# Mutations in a minibinder directed at Csm2

The site on Csm2, a bacterial CRISPR system Cms protein, posed a problem of mixed chemistry. Its largely helical surface placed lysines and arginines among nonpolar side chains and a tyrosine, so a binder had to accommodate charged and oily groups side by side. All structures and changes in binding described here were computed, and none was measured.

Target sequence: MVNYFYDDEDKQKIKVTLLEGKAKTWAKSFLDKTNTGKEKPLSSTQLRKFHFEVKNLEEGLKNKLKPDVEFARVRPLLKMIKSKAAYSCRTPGKDRKIPESFKKYIDEMIDNVHDYSDFKAFALCFEAVVGYFYGEGGK

Starting binder sequence: MSVEEFFEKQLKRVEEKSGIPRSEIRDFLMRIFMDMLEDSGDEEDPMEFMDENMDEFLDILIELREAEEELQ

Predicted starting complex, target first:
């Protein structure tokens, strides 16, 4: 848990693989078309919607004197993001709004955010994933 | 189930367990409902999903209130 986003206990060194290789792998999985038409790849509209929510939470903390303390307000809102992903993924087949891979990404990342340092790392990782998504041809 | 019946059911359920004012619960649930309805593609409303996951939404609301009290 302490080590999901960081290479060290003091949370000073974000795992570079989360910003590079793994971020690219996640982005590719959102665009995967090998499911034989069982679901649509992630749309840029849905990606931006979830990314915007994370960015808004991040910006809200940057304006605070003690963002470590203010993170208590953000934690339940992260759980709400997981719930929105679950809802968007509930319909089976081609009517599903987001692919299972994206729901899995949201769940995995948010489940590992325990404090403000983790949230900062998550926000950076998500930004990297967004970049690779468009680099891999996401629309 | 009508939207009004859904909200009344959830308000009774949550109010009894939490002591949170009904208006606060209603505002919270309405925001969730509207956000999810926007995402649904208009094929079905989110009431069934929200009903099935209401304990999770209550836990979220309680945590938000606790955070606000600590930061005041």
């Amino acid at each position: 848990m302490v080590n999901y986003f960081y290479d060290d206990e003091d949370k000073q060194k974000i795992k570079v693989t989360l910003l590079e290789g793994k971020a690219k792998t996640w982005a590719k999985s959102f665009l995967d078309k090998t499911n034989t038409g069982k679901e649509k790849p992630l749309s840029s509209t849905q990606l931006r919607k979830f990314h915007f929510e994370v960015k808004n939470l991040e910006e809200g903390l940057k304006n605070k004197l003690k963002p470590d303390v203010e993170f208590a307000r953000v934690r339940p809102l992260l759980k709400m993001i997981k719930s929105k992903a679950a809802y968007s993924c509930r319909t089976p087949g081609k009517d599903r709004k987001i692919p299972e891979s994206f729901k899995k990404y949201i769940d995995e990342m948010i489940d590992n955010v325990h404090d403000y340092s983790d949230f900062k790392a998550f926000a950076l990782c998500f930004e990297a994933v967004v970049g690779y998504f468009y680099g891999e041809g996401g629309k | 189930m009508s939207v009004e019946e859904f909200f009344e059911k959830q308000l009774k359920r949550v109010e009894e367990k939490s002591g949170i004012p009904r208006s606060e619960i209603r505002d919270f649930l309405m925001r969730i409902f509207m956000d999810m309805l926007e995402d649904s593609g208009d094929e079905e409303d989110p009431m069934e999903f929200m009903d099935e996951n209401m304990d999770e939404f209550l836990d979220i609301l309680i945590e938000l209130r606790e955070a606000e009290e600590e930061l005041q």

The 72-residue binder met the target through its second and third helices. Each mutant was made from, and compared with, the best design so far, called the reference.

1. L64D changed a leucine in binder helix 3 that lay against target P76 and L77. The mutant ranked far worse, and the starting design remained the reference. No reliable bound arrangement emerged, so new contacts could not be assigned. Burying a carboxylate against two nonpolar residues probably cost hydration and offered no compensating partner.

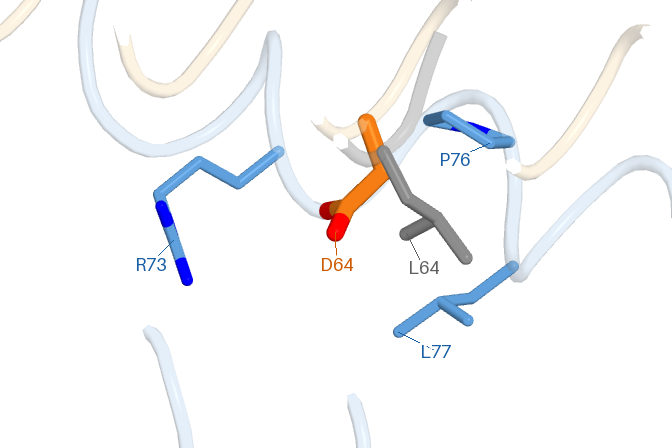
L64D near target R73, P76 and L77, with the old side chain in gray, the new one in orange and target residues in blue. Dashes in these pictures mark polar contacts in a single prediction; the discussion ignores those that don't recur across predictions.

2. P46V replaced a proline early in helix 3 that rested on target Y87. It came out far ahead in the prediction and became the reference. Valine touched the same tyrosine, while binder M36 gained contact with target K84, binder D39 hydrogen-bonded to target Q46, and binder D35 approached the like-charged target E53. These shifts did not clearly explain so large a gain. Removing proline's backbone constraint may have let the helices settle better.

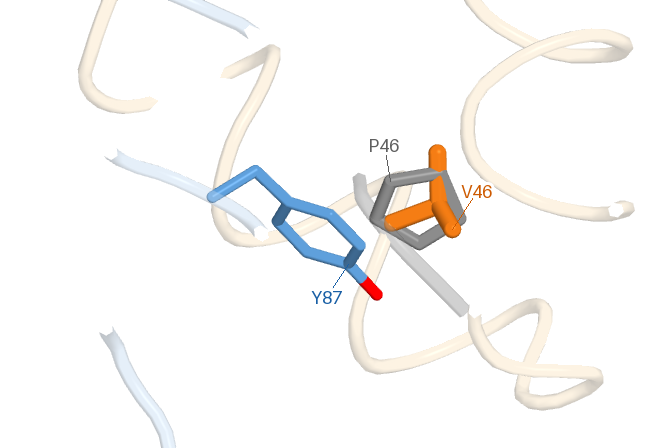
P46V beside target Y87.

3. I60Y and E63V were made together in helix 3. The isoleucine had contacted target P76, K79 and M80, and the glutamate had touched P76 and formed salt bridges with R75 and K79. The pair was predicted to weaken binding greatly and was discarded. Y60 kept the same neighbors, V63 retained only P76, and binder F57 lost target M80. Lost charge pairing, crowding by the larger ring, or both could have been responsible.

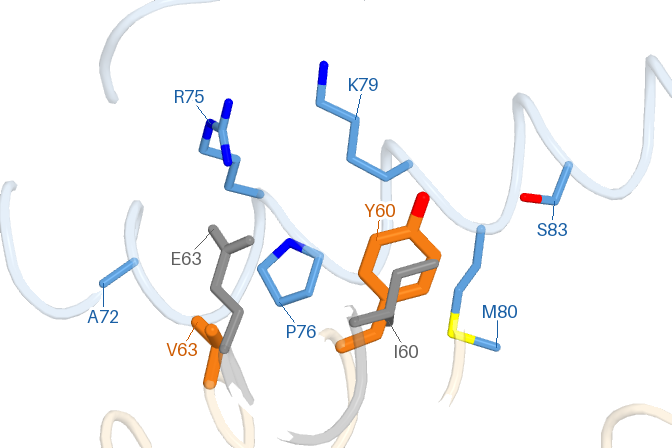
I60Y and E63V with target A72, R75, P76, K79, M80 and S83.

4. D39I removed a helix 2 aspartate that hydrogen-bonded to target Q46 and S88 and paired with target K49. This mutant ranked better and was carried forward. Isoleucine lay against target Y87 and S88, binder M36 reached target S83, and binder D35 was no longer close to target E53. Covering the tyrosine with a nonpolar group was apparently worth more than the polar bonds, which competed with water. Relief of the nearby repulsion may also have helped.

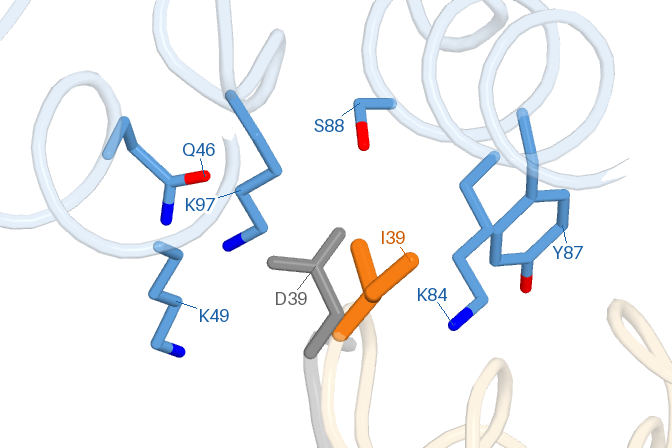
D39I among target Q46, K49, K84, Y87, S88 and K97.

5. M36L altered a helix 2 methionine that spanned target S83, K84 and Y87. The ranking was essentially unchanged, and methionine stayed. Leucine reached only Y87, which suggested that the other two contacts added little.

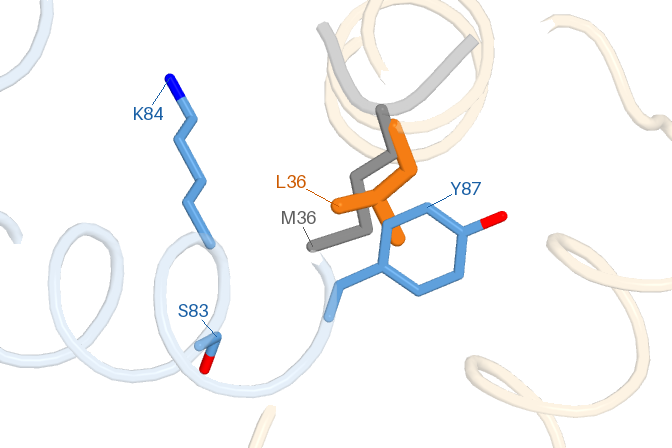
M36L with target S83, K84 and Y87.

6. I39K put lysine in place of the isoleucine lying on target Y87 and S88. The mutant fell far behind in the prediction and was not kept. Lysine only grazed target K49 and K97, and binder M36 lost target S83. The likely penalty was twofold, since the mutation gave up the packing on Y87 and brought a positive charge near two others.

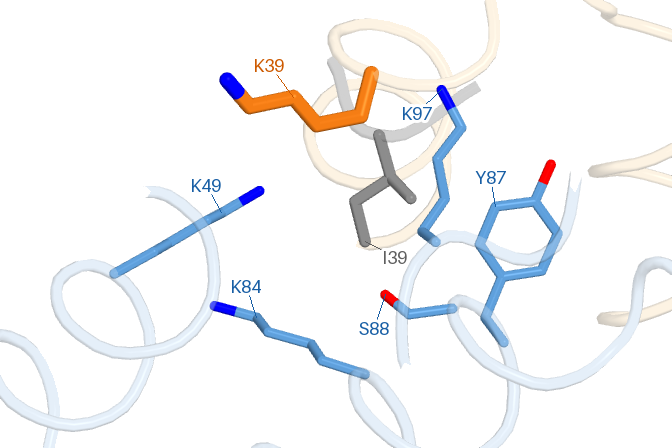
I39K among target K49, K84, Y87, S88 and K97.

7. D35V replaced a helix 2 aspartate that both lay against target K84 and formed a salt bridge with it. It ranked about level with the reference, which was retained. Valine still touched K84, although contacts were lost between binder F28 and target M80 and between binder L71 and target E70. The salt bridge seemed dispensable, perhaps because packing along the lysine's carbon chain served equally well.

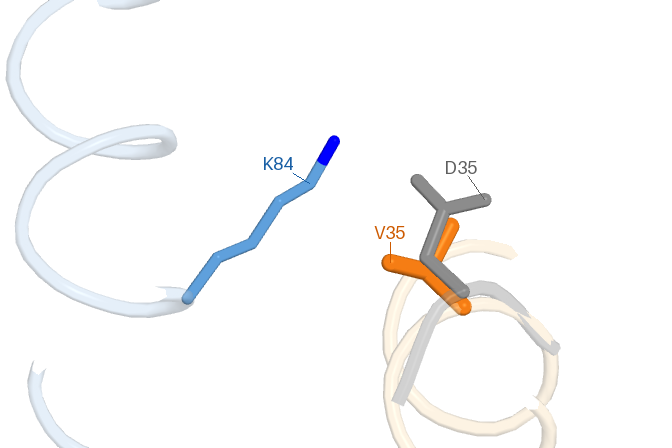
D35V beside target K84.

8. F49M exchanged a helix 3 phenylalanine that covered target A86, Y87 and R90. Predicted binding hardly moved, and the reference stood. Methionine contacted Y87 alone. As at position 36, a nonpolar side chain that reached the tyrosine appeared sufficient.

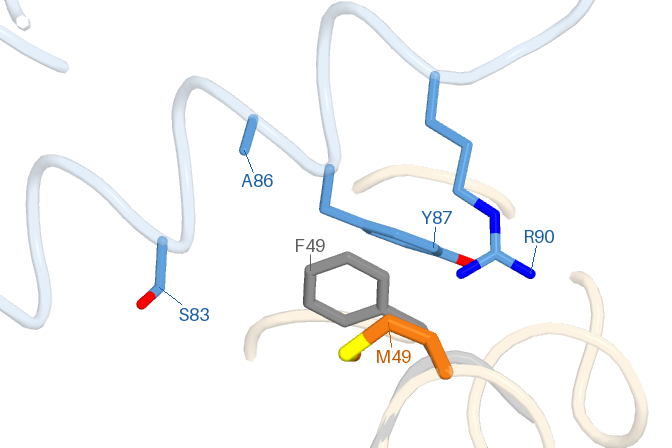
F49M with target S83, A86, Y87 and R90.

9. F57Y and E70L were combined in binder helix 3. The phenylalanine had rested on target M80, whereas the glutamate had no lasting contact with the target. Together they were predicted to strengthen binding, and both entered the reference. Y57 kept M80 and added a hydrogen bond to target S83, L70 met target V69, and binder F28 lost M80. The added hydroxyl and the extended nonpolar contact were both plausible contributors, and this mutant could not separate them.

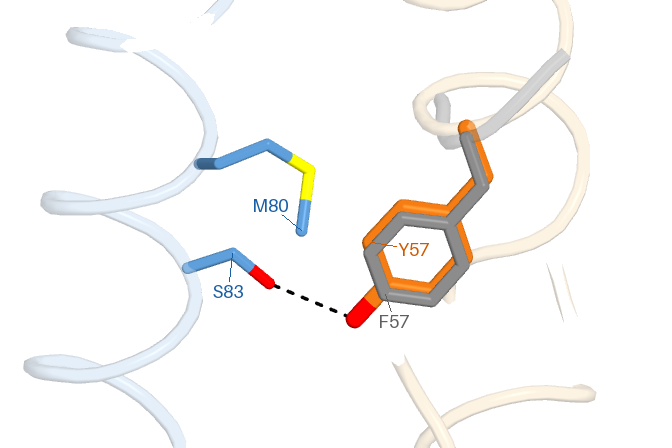
F57Y with target M80 and S83.

10. I39D restored the original aspartate where isoleucine touched target Y87. The mutant ranked worse, so isoleucine remained. Aspartate recovered its bonds to target Q46, S88 and K49, and binder E63 gained contact with target R75. However, binder D35 again approached target E53, and binder M36 lost target S83. This mirrored mutant 4 and supported the inference that packing on Y87 suited this position better than the polar network.

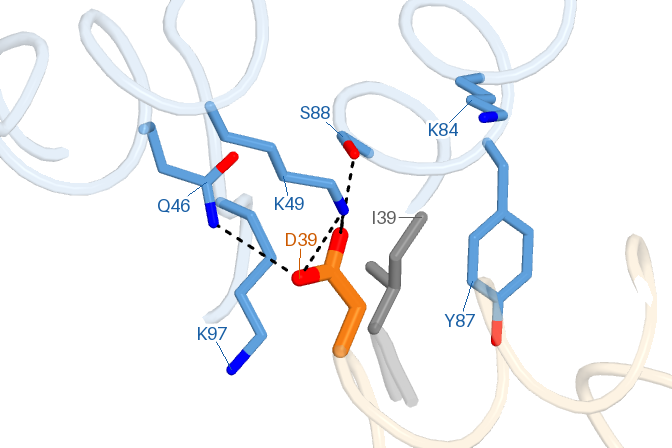
I39D among target Q46, K49, K84, Y87, S88 and K97.

11. I32V shortened a helix 2 side chain that touched target M80. It came out neither ahead nor behind and was not adopted. Valine still reached M80, while binder M36 and Y57 gained packing against target K84 and S83, respectively. Small adjustments by these neighbors may have absorbed the loss of one carbon.

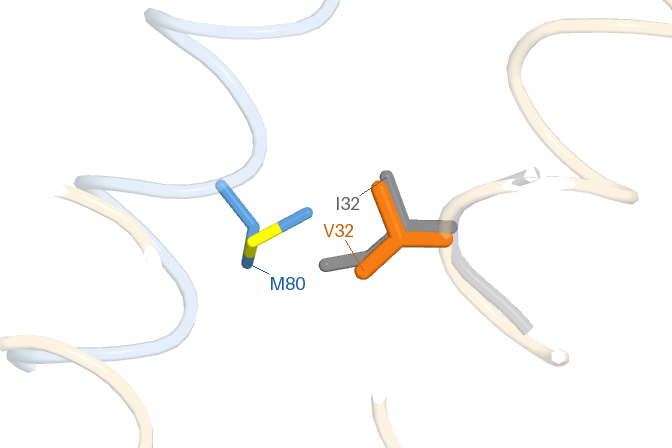
I32V beside target M80.

12. D45G and I60D were introduced together. Binder D45 had lain against target Y87, hydrogen-bonded to it and paired with R90, and binder I60 had contacted target P76, K79 and M80. The mutant ranked far worse and was dropped. Glycine scarcely reached Y87 or R90, and D60 formed a salt bridge with K79 but left P76 and M80. Binder E68 lost its pairing with target R73, although binder M36 and I39 gained contacts with target K84 and K97. The new salt bridge evidently could not offset the losses, which may have arisen at either position or from glycine loosening the helix.

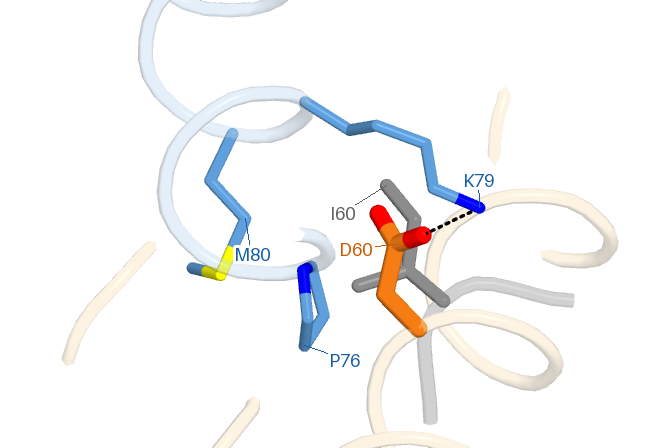
I60D with target P76, K79 and M80.

13. I39V and Y57L reduced two binder side chains, the isoleucine on target Y87 and the tyrosine that touched M80 and hydrogen-bonded to S83. The combination came out behind in the prediction, leaving the reference in place. V39 contacted target Y87, S88 and K97, but L57 made only marginal contact with M80 and S83, and binder F28 regained M80. Losing the ring and its hydroxyl was a plausible cause, although a cost from valine could not be excluded.

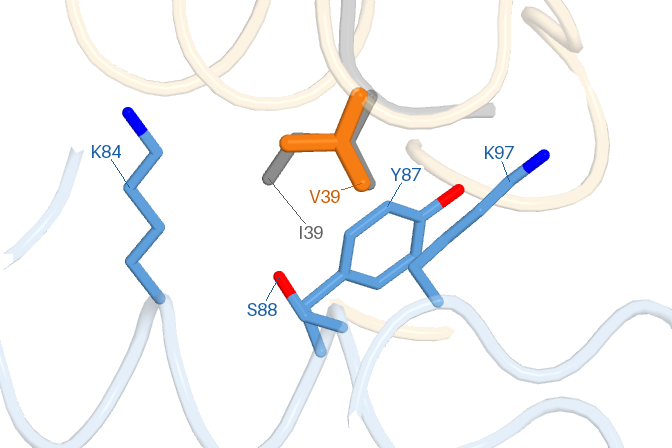
I39V with target K84, Y87, S88 and K97.

14. S40N changed a helix 2 serine that touched target Y87 and hydrogen-bonded to it. The two designs ranked alike, and serine was kept. Asparagine preserved both interactions, and binder I39 gained contact with target S88. Either small polar group seemed able to partner the tyrosine.

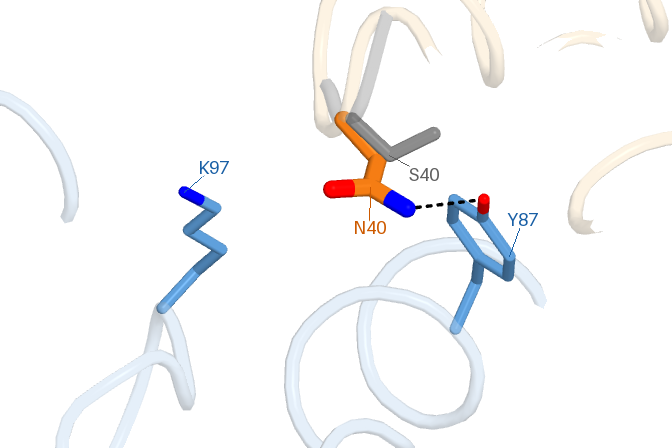
S40N near target Y87 and K97.

15. L71I altered the leucine near the binder's C terminus that lay against target V69, E70 and R73. No appreciable change in binding was predicted, and leucine stayed. Isoleucine met the same residues, suggesting that this end of the interface tolerated a different branching pattern.

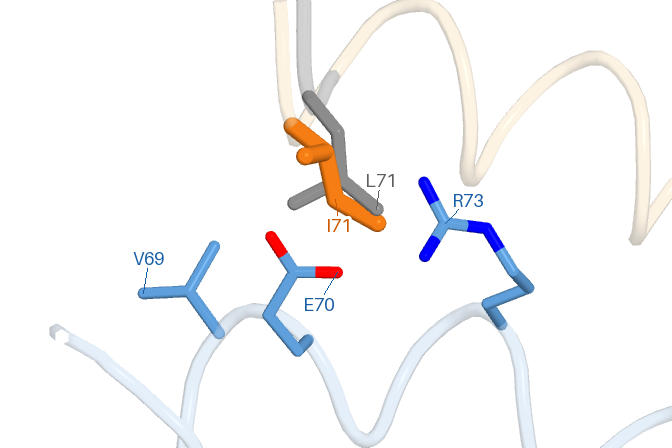
L71I with target V69, E70 and R73.

16. I39V was paired with I60T, changing the isoleucines that contacted target Y87 and target P76, K79 and M80, respectively. The mutant was predicted to weaken binding and was set aside. V39 again touched Y87, S88 and K97, while T60 kept P76 and M80 but lost K79. A smaller, more polar residue may have filled position 60 less well. However, I39V was shared with mutant 13 and never tested alone, so it could have contributed to both declines.

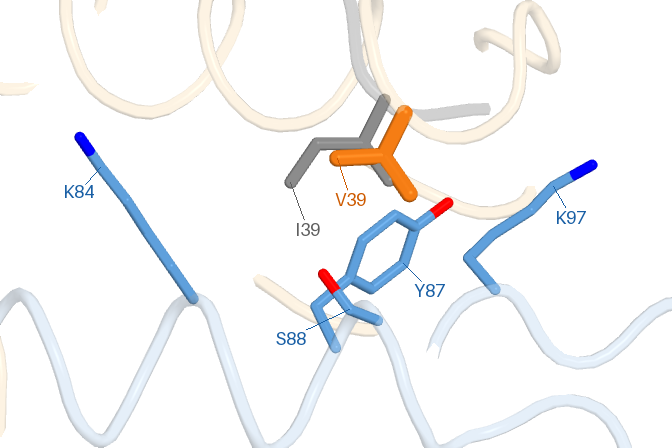
I39V among target K84, Y87, S88 and K97.

17. L70R replaced the binder leucine that rested on target V69. It ranked about the same, and the reference was unchanged. Arginine exchanged that contact for a salt bridge with target D68. The two interactions may have been of similar value, or this peripheral position may have mattered little.

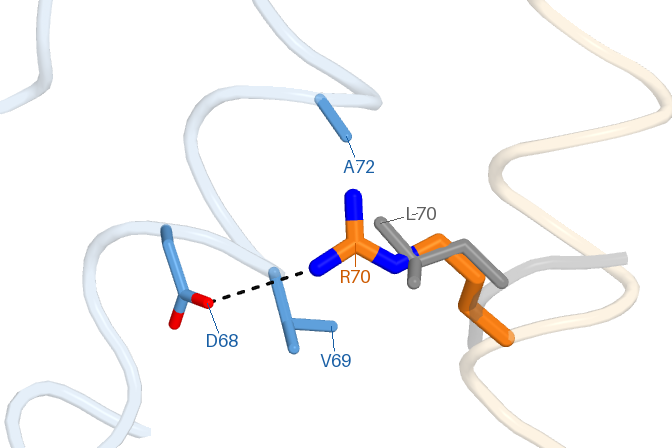
L70R near target D68, V69 and A72.

The best design overall was mutant 9, which carried D39I, P46V, F57Y and E70L. It ranked far better than the starting design, and its interface was predicted with confidence.

Final binder sequence: MSVEEFFEKQLKRVEEKSGIPRSEIRDFLMRIFMDMLEISGDEEDVMEFMDENMDEYLDILIELREAEELLQ

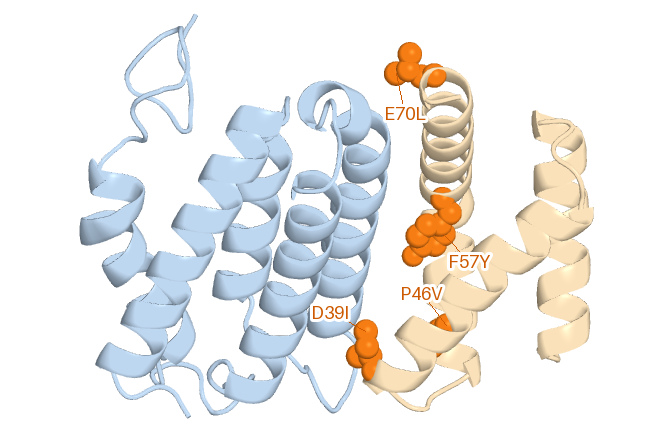
The final complex, with the target in pale blue, the binder in pale orange and side chains that differ from the start as orange spheres.

The predictions favored nonpolar coverage of two target patches. Around target Y87, they preferred isoleucine at binder position 39 and valine over proline at 46, and accepted either nonpolar side chain tried at 36 and 49 and either small polar one at 40. Along target P76, L77 and M80, they favored leucine at binder position 64. The best design also had isoleucine at 60 and a tyrosine at 57 that reached target S83, although these positions were changed only in pairs of mutations. Binder acids flanked the patches, with D45, E48 and E52 facing target R90, E63 facing K79 and E68 facing R73, but their individual worth was not established. Binder positions 32, 35, 70 and 71 tolerated the single substitutions tried. The clearest things to avoid, according to the predictions, were an acid at binder position 64 and either charge at 39, especially a positive one, even though the basic surface nearby offered an acid a salt bridge.